Researcher: The target is a hemerythrin-like domain-containing protein from Actinomycetes: MSESQTAPNPLLDELKWVHGMLRRDLAACRRLAADAARGAPAGEIREGLSRLRSQGPLFQLRTNCLAFCRFVHHHHGLEDAAVFPRVRRTAPHLAAAVDRLEADHRVVSDLLDEVEAAAGDLTGDAAAQARARLAAALDTLADHLLEHLDYEEDVLGPVFLTW

The starting binder is a nanobody, numbered sequentially along its chain: DVQLVESGGGLVQPGGSLRLSCAASGRTLIGRIVGWFRQAPGKEREFVVAIRGRRVASDAVSLEGRFTISRDNAKNTVYLQINSLRPEDTAVYYCASSDPTAKLGDVEESDFDYWGQGTLVTVSS

How does it sit?

Modeller: It lies against the target's helices. Binder residues Arg52, Arg54 and Arg55 in CDR2 and Arg71 in the framework form salt bridges with an acidic strip: Asp150, Glu147, Asp154 and Asp143, respectively. CDR1 reaches target Arg30, while CDR3 lies by target Lys16, Arg23, Arg24 and Glu153. All structures and outcomes here are computed; no binder has been made or measured.

Researcher: What does lysine 103 to serine in CDR3 do?

Modeller: Computed binding goes up sharply, and this becomes the working design. Lys103 pairs with target Glu153 but lies near the positive Lys16 and Arg23. Serine hydrogen-bonds to Glu153, probably with less crowding and repulsion, and binder Asp106 gains a salt bridge to Lys16.

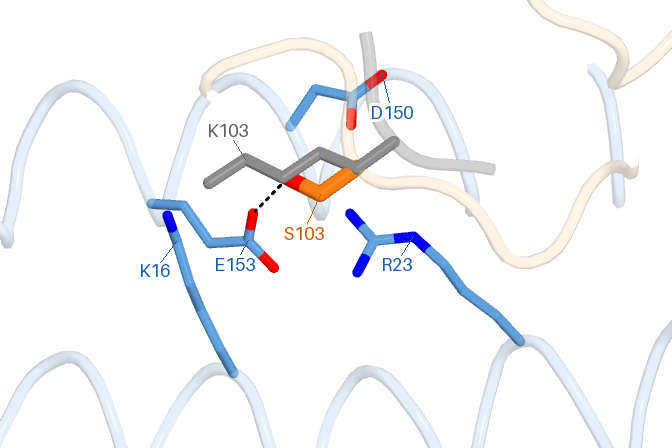
Lysine 103 (gray) to serine (orange), with target Lys16, Arg23 and Glu153 in blue. Here and below, any dashes link polar atoms that lie close in one sampled model; a bond that most other predictions lack is treated as absent in the text.

Researcher: What about isoleucine 30 to glutamine, glycine 31 to glutamate, arginine 52 to asparagine and threonine 101 to aspartate, across the three CDRs?

Modeller: That variant is a far poorer predicted binder, with no reliable placement. It puts at risk Ile30's contact with target Asp143, Arg52's with Asp150, and Thr101's with Arg23 and Arg24, but no single mutation can be blamed.

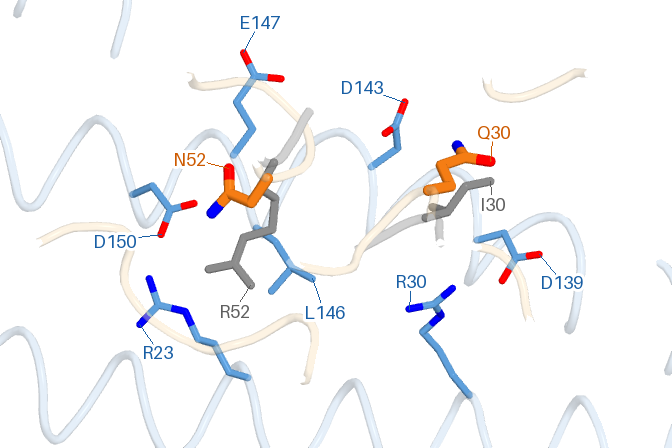
Arginine 52 to asparagine and isoleucine 30 to glutamine, overlaid on the earlier pose by target Arg30, Asp143 and Asp150.

Researcher: And arginine 52 to lysine alone?

Modeller: It is predicted to weaken binding greatly, leaving no convincing pose. Arg52 rests on target Leu146 and pairs with Asp150. Lysine keeps the charge, so arginine's reach and flat guanidinium group may be what matters.

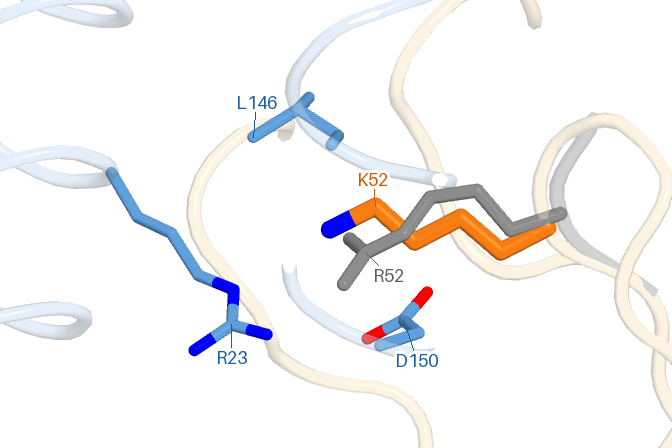
Arginine 52 to lysine, overlaid on the earlier pose by target Leu146 and Asp150.

Researcher: Next door, glycine 53 to histidine?

Modeller: Computed binding goes down steeply. Glycine only grazes the target, whereas histidine hydrogen-bonds to Asp143 and presses on Leu146. However, binder Ile30 and Arg54 lose their packing against Asp143 and Glu147, suggesting that the ring displaces them.

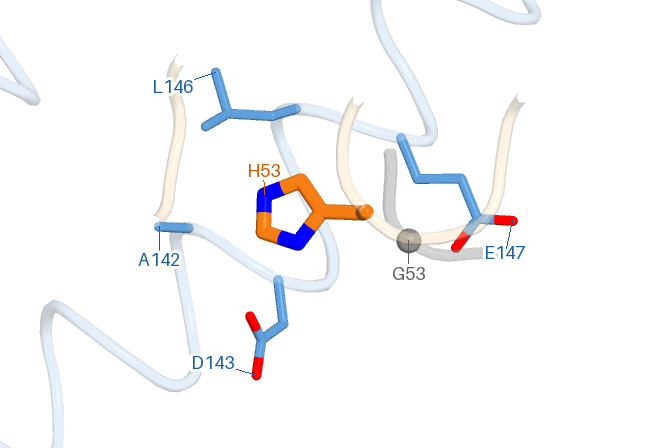
Glycine 53 to histidine, with target Asp143, Leu146 and Glu147.

Researcher: How does alanine 102 to leucine in CDR3 fare?

Modeller: It gives a better predicted binder and is carried forward. Either residue only brushes target Arg23, so local contacts do not explain the gain. Elsewhere, binder Asn73 regains a hydrogen bond to Asp143, and Asp106 settles against target Lys16.

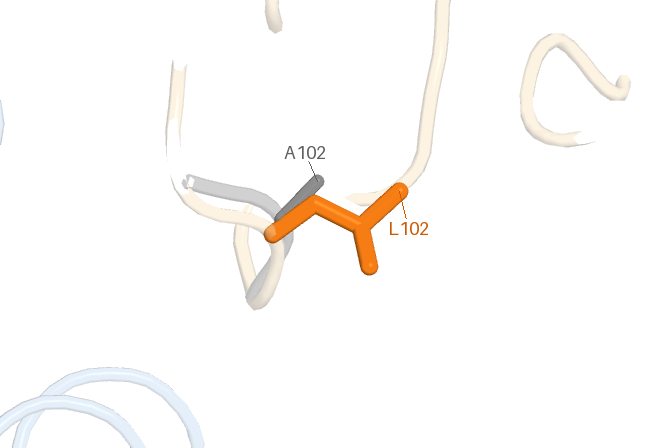
Alanine 102 to leucine, with no target residue near enough to draw.

Researcher: Suppose we combine arginine 55 to lysine with serine 98 to alanine, leucine 102 to proline and serine 103 to arginine in CDR3?

Modeller: The set is predicted to be very harmful, and its placement is uncertain. Arg55's salt bridge to target Asp154 and Ser103's hydrogen bond to Glu153 are at stake, and proline could bend the loop, but these effects cannot be separated.

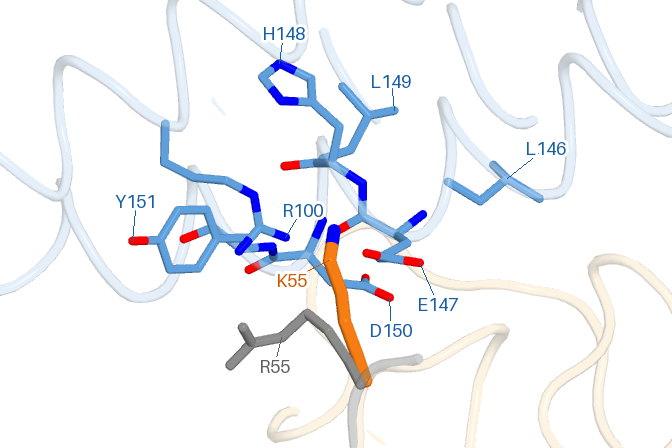
Arginine 55 to lysine, overlaid on the earlier pose by target Glu147, Asp150 and Tyr151.

Researcher: What about serine 103 to glutamate?

Modeller: This is a much poorer predicted binder, without a dependable pose. Serine's partner is target Glu153, which a longer, negative side chain would probably repel.

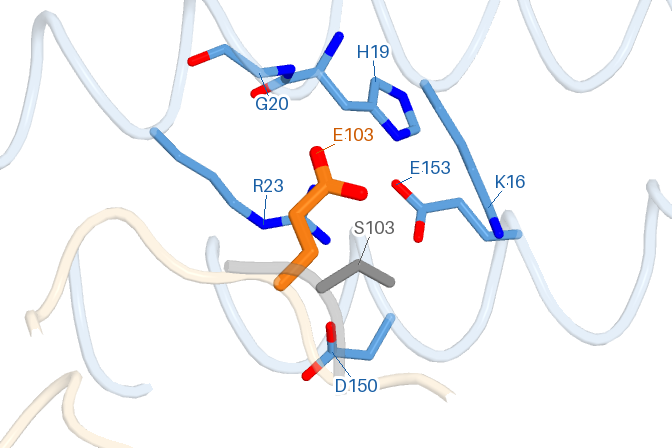
Serine 103 to glutamate, overlaid on the earlier pose by target Lys16, Arg23 and Glu153.

Researcher: Further along CDR3, glycine 105 to threonine?

Modeller: Computed binding is about the same, so the working design keeps glycine. Threonine replaces a faint contact with target Met1 with a hydrogen bond to Lys16, for no clear benefit.

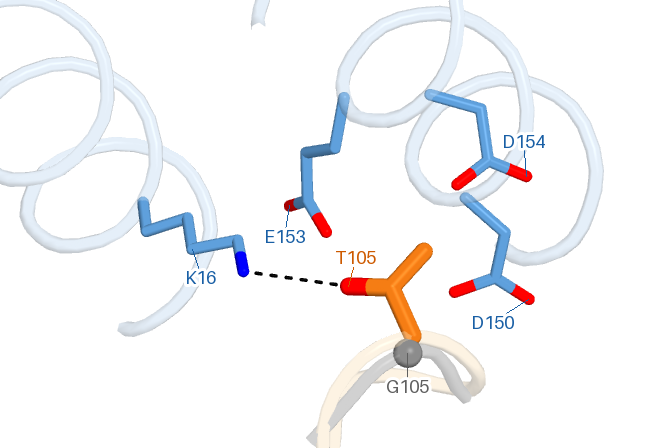
Glycine 105 to threonine, with target Lys16, Glu153 and Asp154.

Researcher: And serine 103 to threonine?

Modeller: It is predicted to weaken binding severely, and no trustworthy pose emerges. Threonine retains the hydroxyl that serine offers target Glu153, so its extra methyl group may not fit this site or the loop's shape.

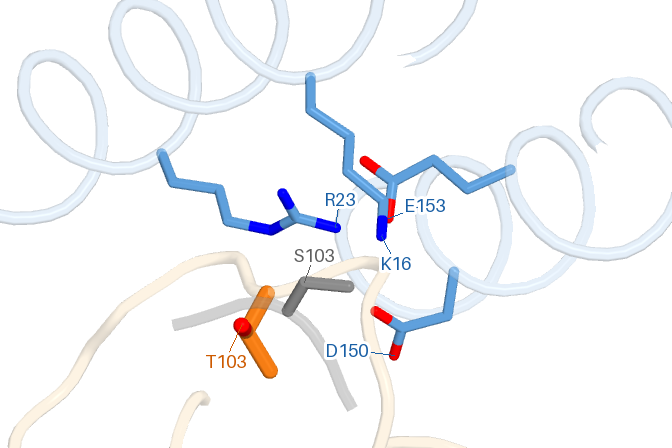
Serine 103 to threonine, overlaid on the earlier pose by target Lys16, Arg23 and Glu153.

Researcher: What happens with aspartate 106 to glutamate in CDR3?

Modeller: The mutation is predicted to be harmless, but brings no clear gain and is not kept. Both acids lie against target Lys16 and form a salt bridge, so either length appears to serve.

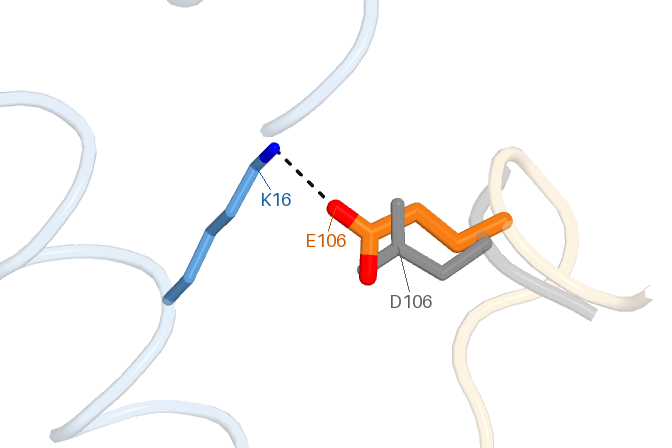
Aspartate 106 to glutamate, with target Lys16.

Researcher: In CDR1, glycine 31 to proline?

Modeller: Computed binding goes down a long way, with no credible placement. Gly31 only skims target Arg30 and Leu146; proline may forbid a backbone shape that the loop needs.

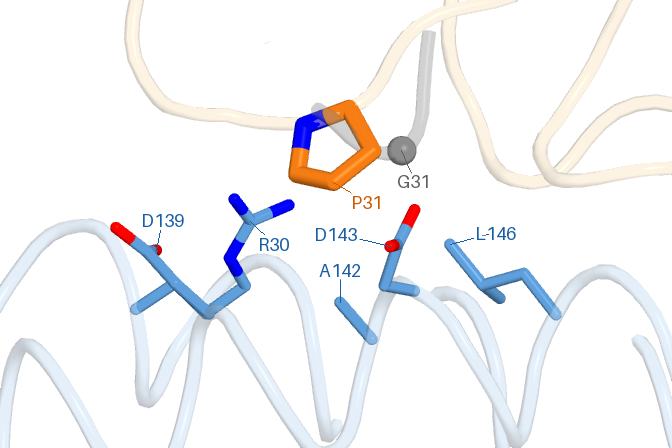
Glycine 31 to proline, overlaid on the earlier pose by target Arg30 and Leu146.

Researcher: How about arginine 55 to serine?

Modeller: Predicted binding hardly changes, and arginine stays. Serine gives up the salt bridge to target Asp154 and packing against Glu147, Asp150 and Tyr151, but hydrogen-bonds to Glu147's backbone. That may compensate, or arginine's contacts may be worth little.

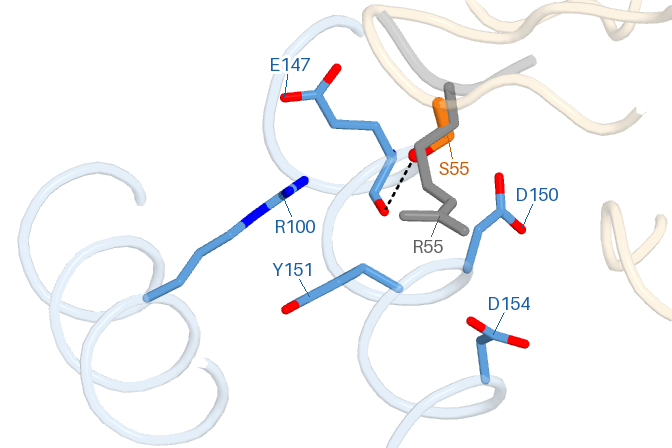
Arginine 55 to serine, with target Glu147, Tyr151 and Asp154.

Researcher: What of arginine 55 to lysine, serine 103 to lysine, glycine 105 to aspartate and aspartate 106 to serine?

Modeller: Together they make a far poorer predicted binder that cannot be placed reliably. Target Lys16 would lose its partner Asp106 and face binder Lys103 again, a plausible cause that this variant does not isolate.

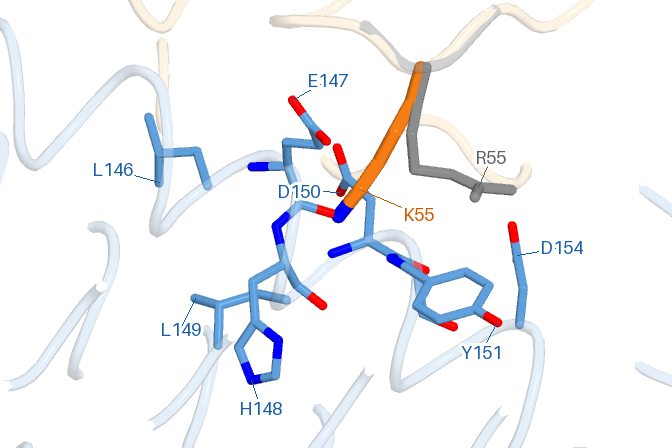
Arginine 55 to lysine, overlaid on the earlier pose by target Glu147, Tyr151 and Asp154.

Researcher: And arginine 52 to glutamate, arginine 54 to phenylalanine, arginine 55 to leucine and serine 103 to threonine?

Modeller: These are predicted to be highly harmful, leaving the pose unresolved. CDR2 loses the charges that pair with target Asp150, Glu147 and Asp154. Yet Thr103 is very damaging alone, so CDR2's share is unknown.

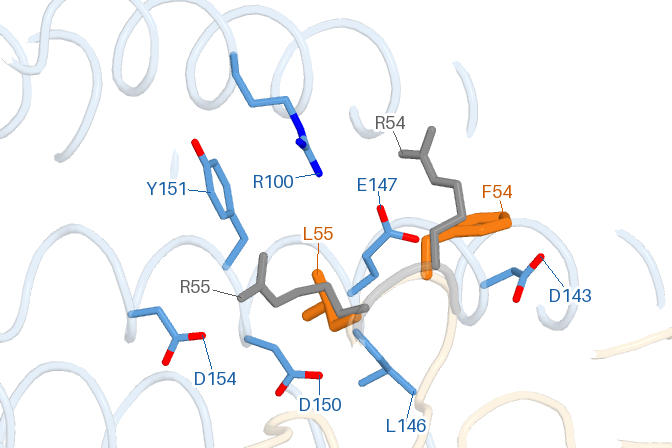
Arginine 54 to phenylalanine and arginine 55 to leucine, overlaid on the earlier pose by target Glu147 and Asp154.

Researcher: What does threonine 101 to valine do?

Modeller: Computed binding goes down heavily, and the pose becomes uncertain. Thr101 lies against target Arg23 and Arg24. Valine is similar in size but lacks the hydroxyl, which presumably suits those polar surroundings or supports CDR3.

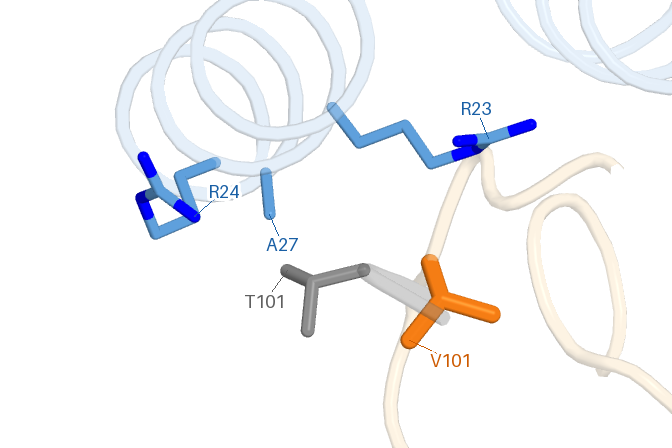
Threonine 101 to valine, overlaid on the earlier pose by target Arg23 and Arg24.

Researcher: Suppose arginine 32 to histidine in CDR1 joins serine 98 to alanine, aspartate 99 to proline and glycine 105 to serine in CDR3?

Modeller: The combination is predicted to strengthen binding and becomes the working design. Positions 32, 98 and 99 make no lasting target contact before or after. Ser105 adds a hydrogen bond to target Lys16, while binder Thr101 loses its packing against Arg23. Thr105 makes the same bond without benefit, so loop shape may contribute, but no one mutation earns the credit.

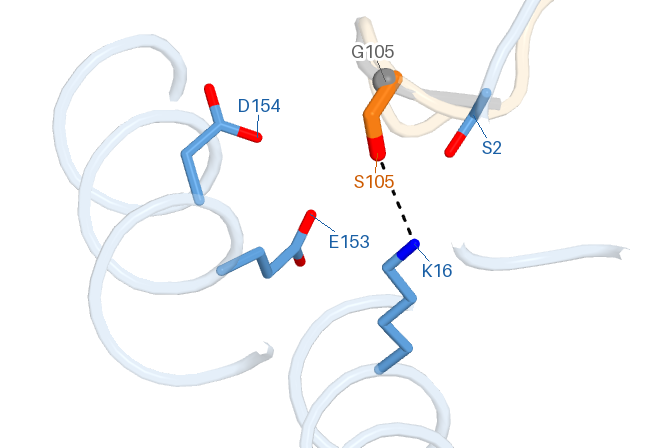
Glycine 105 to serine, with target Lys16, Glu153 and Asp154.

Researcher: On that background, serine 103 to arginine?

Modeller: It is a poorer predicted binder. Arginine trades serine's hydrogen bond for a salt bridge with target Glu153, but brings positive charge beside Lys16 and Arg23. Binder Ser105 and Asp106 lose their bonds to Lys16, so the costs seem to outweigh the new pairing.

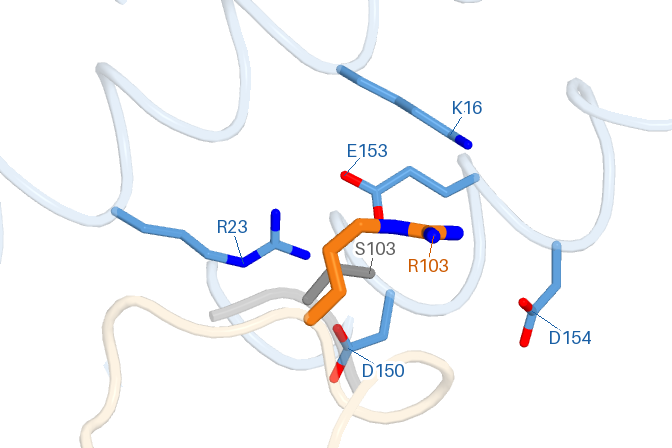
Serine 103 to arginine, with target Lys16, Arg23 and Glu153.

Researcher: And proline 100 to leucine in CDR3?

Modeller: That is predicted to weaken binding greatly, with no reliable pose. Pro100 has only glancing contact with target Arg23, Ala27 and Leu146. Its ring may brace the loop, or leucine may be too bulky.

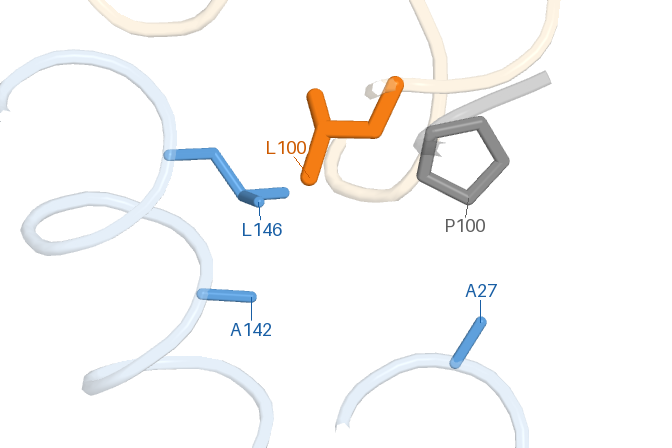
Proline 100 to leucine, overlaid on the earlier pose by target Ala27 and Leu146.

Researcher: Which design comes out best overall?

Modeller: The working design carrying His32, Ala98, Pro99, Leu102, Ser103 and Ser105. It is a far better predicted binder than the start, with a confidently modelled interface. Its sequence is: DVQLVESGGGLVQPGGSLRLSCAASGRTLIGHIVGWFRQAPGKEREFVVAIRGRRVASDAVSLEGRFTISRDNAKNTVYLQINSLRPEDTAVYYCASAPPTLSLSDVEESDFDYWGQGTLVTVSS

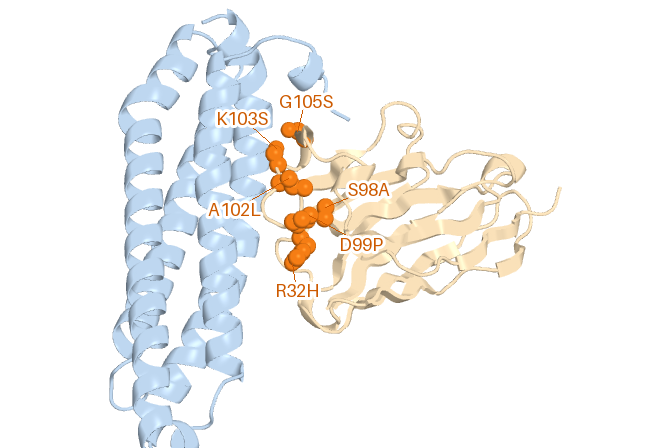
The final complex, with the target pale blue, the binder pale orange and side chains changed from the start as orange spheres.

Researcher: What does this target want from a binder?

Modeller: The predictions favor arginines facing the acidic strip, especially binder Arg52 at target Leu146 and Asp150, where lysine is no substitute. Binder Arg54 and Arg71 also form salt bridges, though neither is varied alone, and position 55 tolerates serine.

In CDR3, they favor a small, neutral serine at 103 facing target Glu153, polar threonine at 101 against Arg24, and leucine over alanine at 102. Either acid at 106 pairs with target Lys16. They disfavor long charged residues or threonine at 103, histidine's bulk at 53, proline at 31 and leucine at 100. Even glycines and prolines that scarcely reach the target can matter, probably by keeping the loops in shape.